# Side-chain replacements in a minibinder against a LytTR family protein

An arginine, with its long aliphatic stem and charged tip, stood among the hydrophobic strand residues of the binding site on a LytTR family DNA-binding domain-containing protein from Agathobacter sp.

Target sequence: MPYNDIMYIEKNGHDVILHTTSNVFVERISLNEISKRLPVFFIRAHKSYIVNINKVLSLRINELFLPNNVTIPVSRSYLTNIKKKLLEIAR

Starting 91-residue minibinder: MEEFFDLFERHMDAETREEVAAVTRDILRVFRDFMAENPEAFEGLGGEEAAEGVAEALENFDPDDEEDYRRLQAAFNRLLLIMRRVFRRLR

This is the structural model for those sequences.
Amino acid sequence: MPYNDIMYIEKNGHDVILHTTSNVFVERISLNEISKRLPVFFIRAHKSYIVNINKVLSLRINELFLPNNVTIPVSRSYLTNIKKKLLEIAR
Amino acid sequence: MEEFFDLFERHMDAETREEVAAVTRDILRVFRDFMAENPEAFEGLGGEEAAEGVAEALENFDPDDEEDYRRLQAAFNRLLLIMRRVFRRLR
């Protein structure tokens, strides 16, 4: 599965749910462990979410907006890094 | 071009819906000016339609109305995607 097709990854108990543009996949692995396998354009946004920064449309009032009306909350501890990455991509 | 990036950063830093709308108005102005100055860079991208969508979403905008806010977000996201494509053409 091409990594760039994944929009975001969500914690679901002992599993993660990989949300792609067309399908949903489930893997028995933690967010911390799958994070080690992901390309650098996957950024932690929340204790429960990792996002593909290339799929992010915008950040407004501590929420990331992605295609298909998906919104992902951003925890305060991750906010500065996400803003930095979005500015880098925009330039 | 630098004015757009300054406004983009201010948009991400906005803490209220009133601030989001205010900065979006400034972004719309800069977007229209840039489109007039760089018509070839916008060829085929639907810039006029995106600008009008944002203008309509800002008309009589009520920050406490969830539907108004969702319309503004959707319109702005379309405009932002066009700007990203324009900047790639100009690099």

This arginine, target R60, lay with L57 and F65 against helix 4 of the binder. Binder helix 1 covered the target helix bearing K83, L86, L87 and A90. All structures and outcomes were computed from predictions of the interface, and none was measured. Each variant was compared with the parent sequence, the best design up to that point, and replacements were carried forward only where stated.

## D13→E/Q73→L

Binder D13 formed a salt bridge with target K83, while Q73 rested against target R60 and F65. With both replaced, predicted binding was weaker. The variant could not be placed reliably, leaving the cause open.

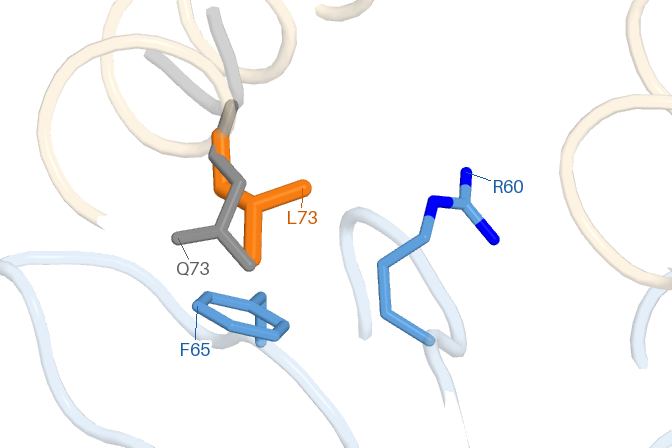
Q73→L beside target R60 and F65, with the old side chain gray, the new one orange and target residues blue. Here and below, any dashes link polar atoms that lie close in one sampled model; the text goes by what most predictions agree on, which may be fewer bonds.

## A14→I/Q73→D/N77→Y

Binder A14 grazed target I61, Q73 met R60 and F65, and N77 contacted target L57 while hydrogen-bonding to S58 and R60. Predicted affinity decreased. No dependable pose emerged, although a bulky tyrosine may have been unable to reproduce the asparagine's fit.

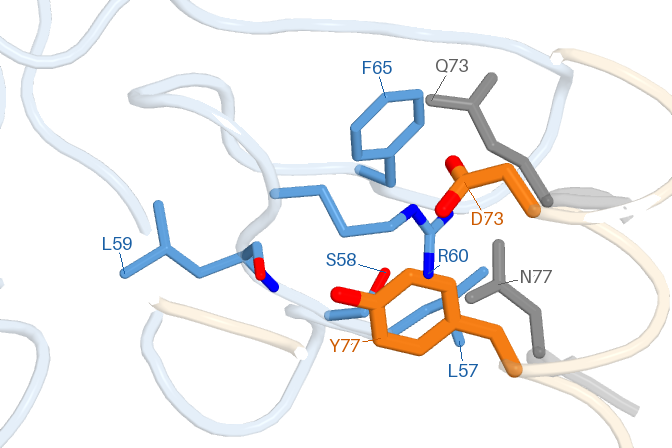
N77→Y and Q73→D, overlaid on the parent pose, near target L57, S58, R60 and F65.

## F8→Y

In binder helix 1, F8 lay against target L87 and A90. Tyrosine was predicted to be beneficial and entered the parent sequence. It touched the same residues, so the contacts did not explain the advantage of the added hydroxyl.

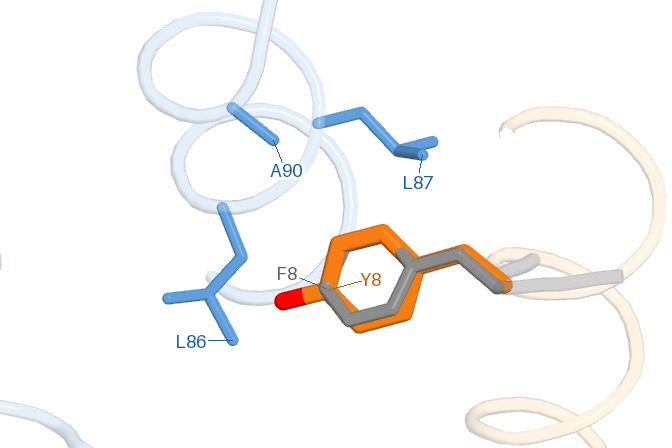
F8→Y beside target L86, L87 and A90.

## Q73→M

Binder Q73, which touched target R60 and F65, was next replaced alone. Predicted binding weakened. Methionine retained only the R60 contact, suggesting that a long nonpolar chain fitted poorly here.

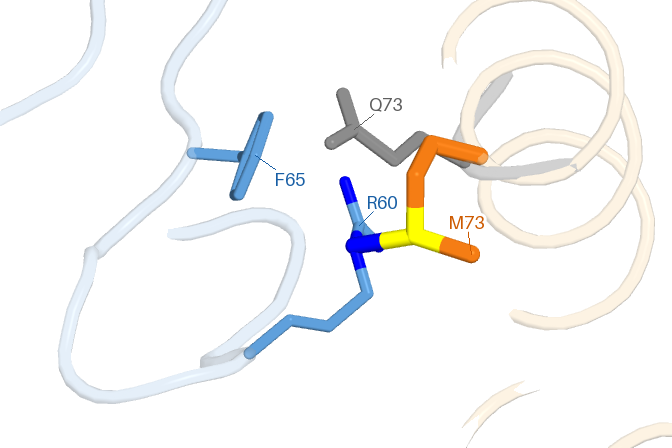
Q73→M with target R60 and F65.

## E9→N/F87→A

Binder E9 leaned on target L87, and binder F87 skimmed target A90. The pair was predicted to be strongly deleterious. The binding geometry was uncertain; shortening either side chain might have removed support from the interface or the binder's fold.

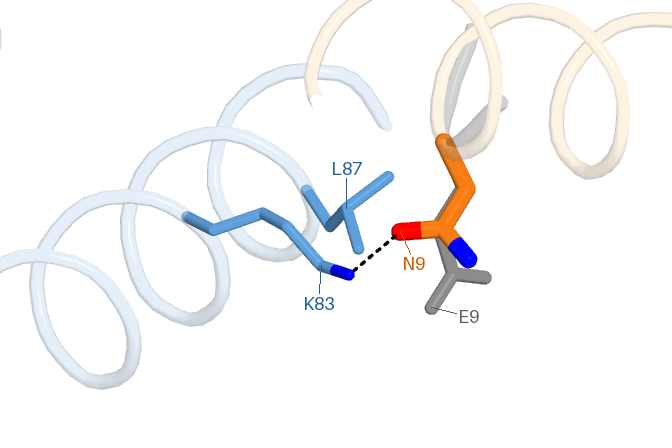
E9→N near target K83 and L87.

## H11→Y/F76→I

Target R60 was contacted by binder H11 and, like target S58, lightly by binder F76. Predicted affinity fell sharply. Without a trustworthy model of the complex, the larger ring at 11 could not be separated from the lost ring at 76 as a cause.

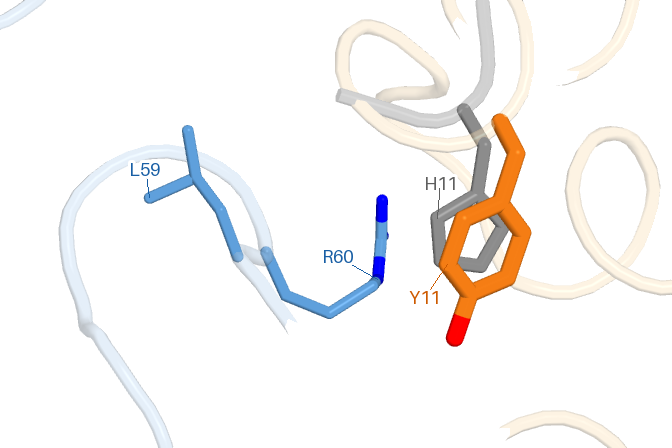
H11→Y beside target L59 and R60.

## M12→Q/R17→Y/R91→Q

Binder M12 nestled among target L59, K83, L86 and L87, R17 brushed target I61, and binder R91 hydrogen-bonded to the backbone of target R91. Predicted binding was much weaker. No reliable pose resulted, but placing a polar amide among leucines was a plausible cost.

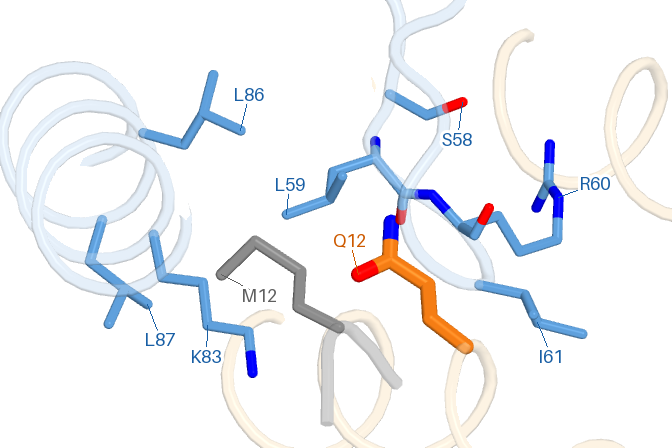
M12→Q, overlaid on the parent pose, among target residues including L59, K83, L86 and L87.

## Y8→L/V30→A

Binder Y8 covered target L87 and A90, whereas V30 in helix 2 had no consistent target partner. Their replacement lowered predicted affinity. Neither new residue held a steady contact, so leucine probably lacked the ring's reach, though V30→A may also have contributed.

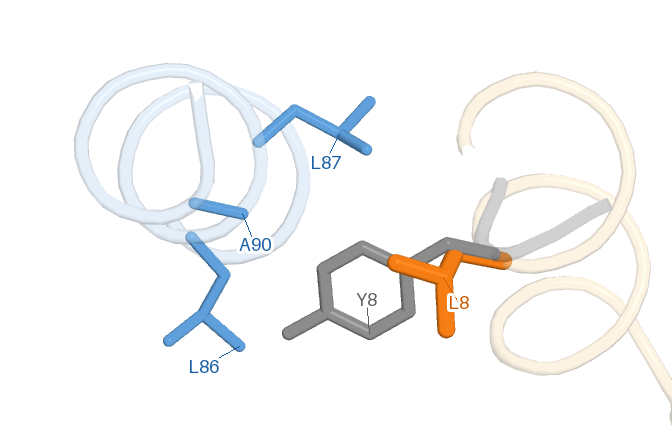
Y8→L with target L86, L87 and A90.

## Y8→F/R91→K

This variant reverted binder Y8, the partner of target L87 and A90, and replaced binder R91, which bonded to the target R91 backbone. It was predicted to be deleterious. Its pose was unresolved, but the result agreed with the earlier preference for tyrosine; the lysine's share remained unknown.

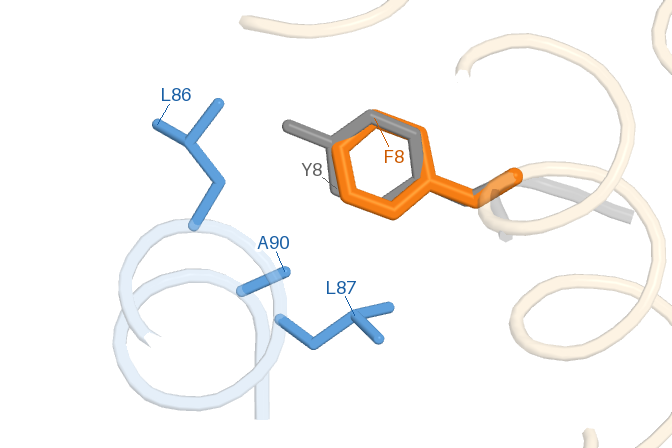
Y8→F near target L86, L87 and A90.

## D64→N/Q73→A

Binder loop residue D64 made no lasting target contact, while Q73 lay against target R60 and F65. Predicted affinity increased greatly, and both replacements were kept. N64 still had no steady partner, and A73 only grazed R60 and F65. A small side chain may have let helix 4 settle more comfortably, although removing the loop's negative charge could also have mattered.

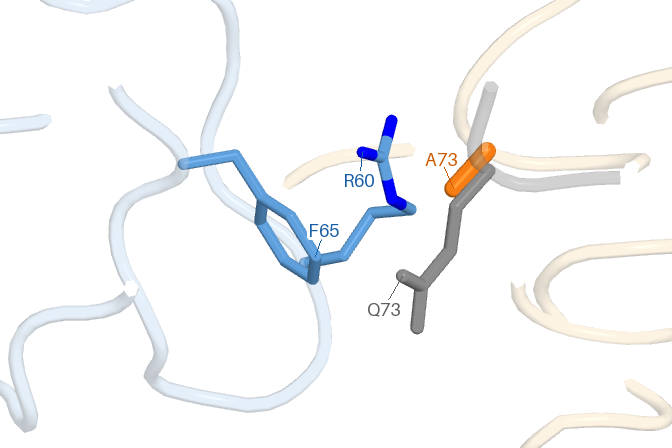
Q73→A beside target R60 and F65.

## Y69→N/L80→W

In binder helix 4, Y69 lightly touched target R60 and I61, as L80 did target L57 and S58. Predicted binding became far weaker. N69 hydrogen-bonded to target R60, binder A73 gained packing against F65, and binder R84 bonded to the target I89 backbone, but W80 had no stable contact. The gains apparently did not offset losing the tyrosine ring or accommodating tryptophan.

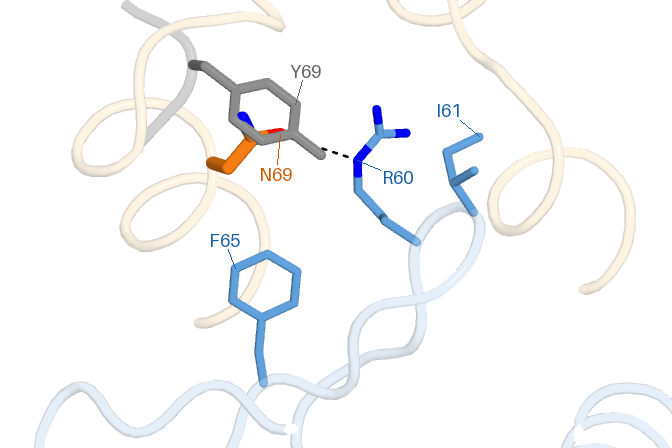
Y69→N with target R60, I61 and F65.

## R17→I

R17 of binder helix 2 now rested on target I61. Isoleucine decreased predicted affinity. It met the same residue, so the contacts offered no clear explanation.

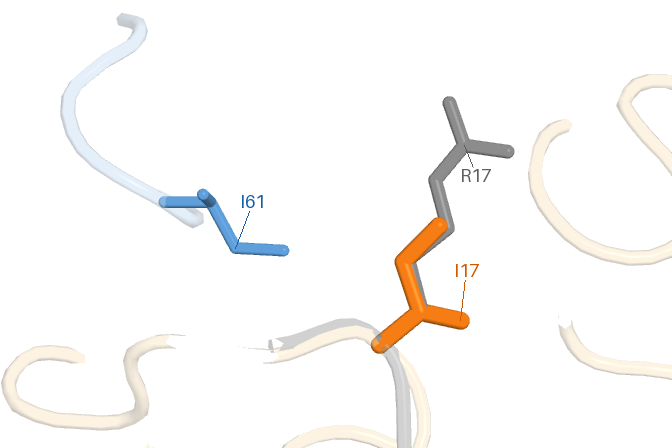
R17→I beside target I61.

## F87→Y

Binder F87 made only glancing contact with target A90. Adding a hydroxyl was predicted to be deleterious. The tyrosine reached target R91, a new contact that did not account for the loss.

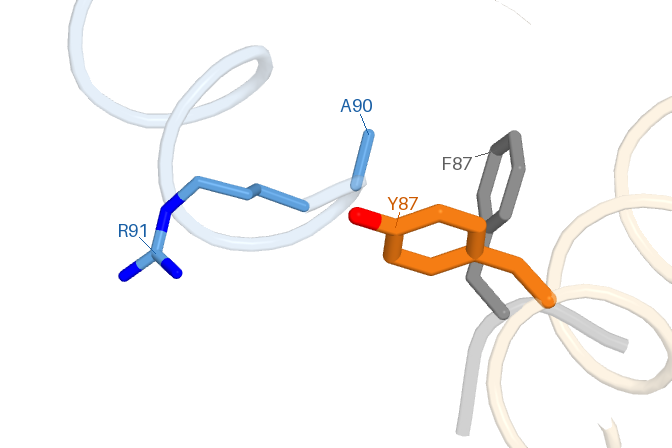
F87→Y near target A90 and R91.

## E15→V/A73→N

Binder E15 skirted target I61, and A73 just reached target R60 and F65. The variant had weaker predicted binding. V15 remained marginal, while N73 both packed against and hydrogen-bonded to R60. Small size at 73 may have been worth more than that bond, though the valine's effect was not isolated.

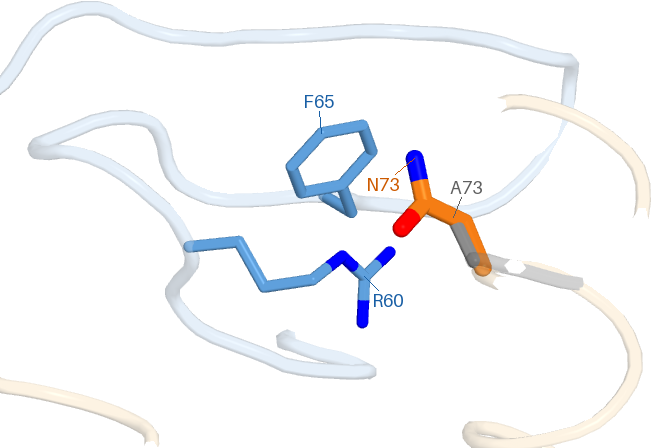
A73→N with target R60 and F65.

## F5→L/D6→R/A73→L

Binder F5 sat on target A90 and R91, D6 had no regular partner, and A73 brushed target R60 and F65. A large decrease in predicted affinity followed. The complex was not modelled with confidence, and renewed bulk at 73 was only one possible cause.

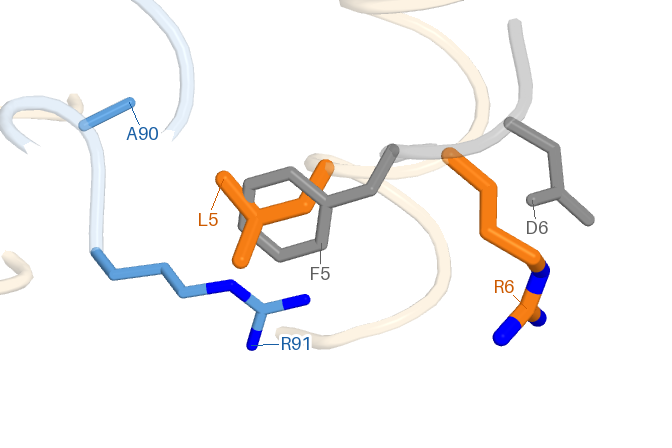
F5→L and D6→R near target A90 and R91.

## F5→V/Y8→H/F87→Y

These binder aromatics surrounded target A90: F5 also met target R91, Y8 also met target L87, and F87 touched only lightly. Replacing them together was predicted to be highly deleterious. No convincing pose remained, perhaps because valine and histidine offered less hydrophobic surface; F87→Y had also been unfavorable alone.

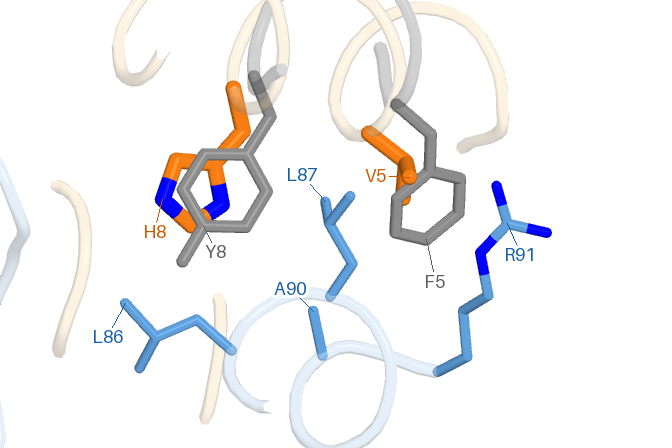
F5→V and Y8→H beside target L86, L87, A90 and R91.

## F5→M/E56→A/A74→P

Binder F5 contacted target A90 and R91, while E56 in helix 3 and A74 in helix 4 had no steady partners. Predicted binding was much stronger, and all three replacements were retained. M5 extended its contacts to target L87, P74 packed against target L57, and A56 stayed unengaged. Binder Y8 gained target L86, binder V20 reached R60, and binder Y69 made a backbone hydrogen bond to R60, while binder N77 lost its bonds to S58 and R60. Flexible methionine and compact proline may have improved the hydrophobic fit, but no replacement could be credited individually.

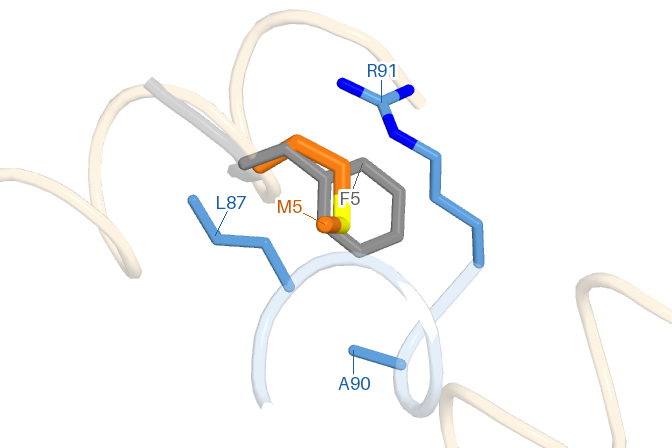
F5→M with target L87, A90 and R91.

## The final design and the target's preferences

The best design combined F5→M/F8→Y/E56→A/D64→N/Q73→A/A74→P. Its interface was modelled confidently, and its predicted binding was far stronger than at the start.

Final sequence: MEEFMDLYERHMDAETREEVAAVTRDILRVFRDFMAENPEAFEGLGGEEAAEGVAAALENFDPNDEEDYRRLAPAFNRLLLIMRRVFRRLR

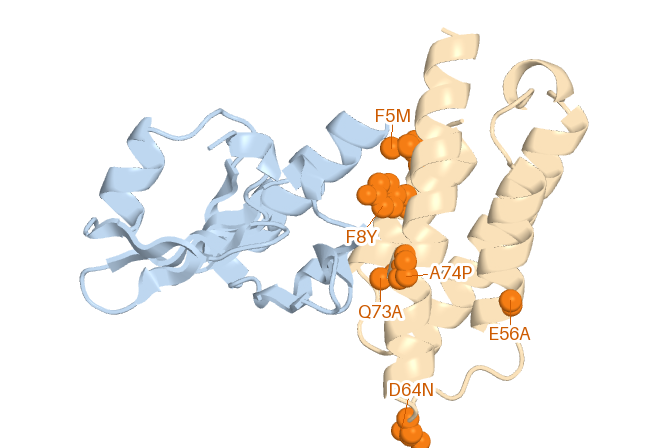
The final complex, with the target pale blue, the binder pale orange and side chains that differ from the start as orange spheres.

Against the target helix, the predictions favored hydrophobic coverage of L86, L87 and A90, supplied by binder methionines at 5 and 12 and tyrosine at 8. Only the tyrosine was isolated as an improvement. Acidic binder residues E2 and D13 flanked this patch, forming salt bridges with target R91 and K83, respectively.

Along the target strands, the predictions favored compact binder residues, with alanine at 73 against L57 and F65 and proline at 74 against L57. Binder H11, V20 and Y69 packed around target R60, binder F76 met S58, and binder N77 hydrogen-bonded to the L57 backbone.

The predictions disfavored larger side chains at binder position 73, isoleucine at 17 and tyrosine at 87. Less certainly, because the replacements came in groups, they also disfavored a polar residue at 12, tryptophan at 80 and loss of tyrosine at 8 or 69. New hydrogen bonds to target R60 were not enough to raise predicted affinity, and close nonpolar fit appeared to matter more.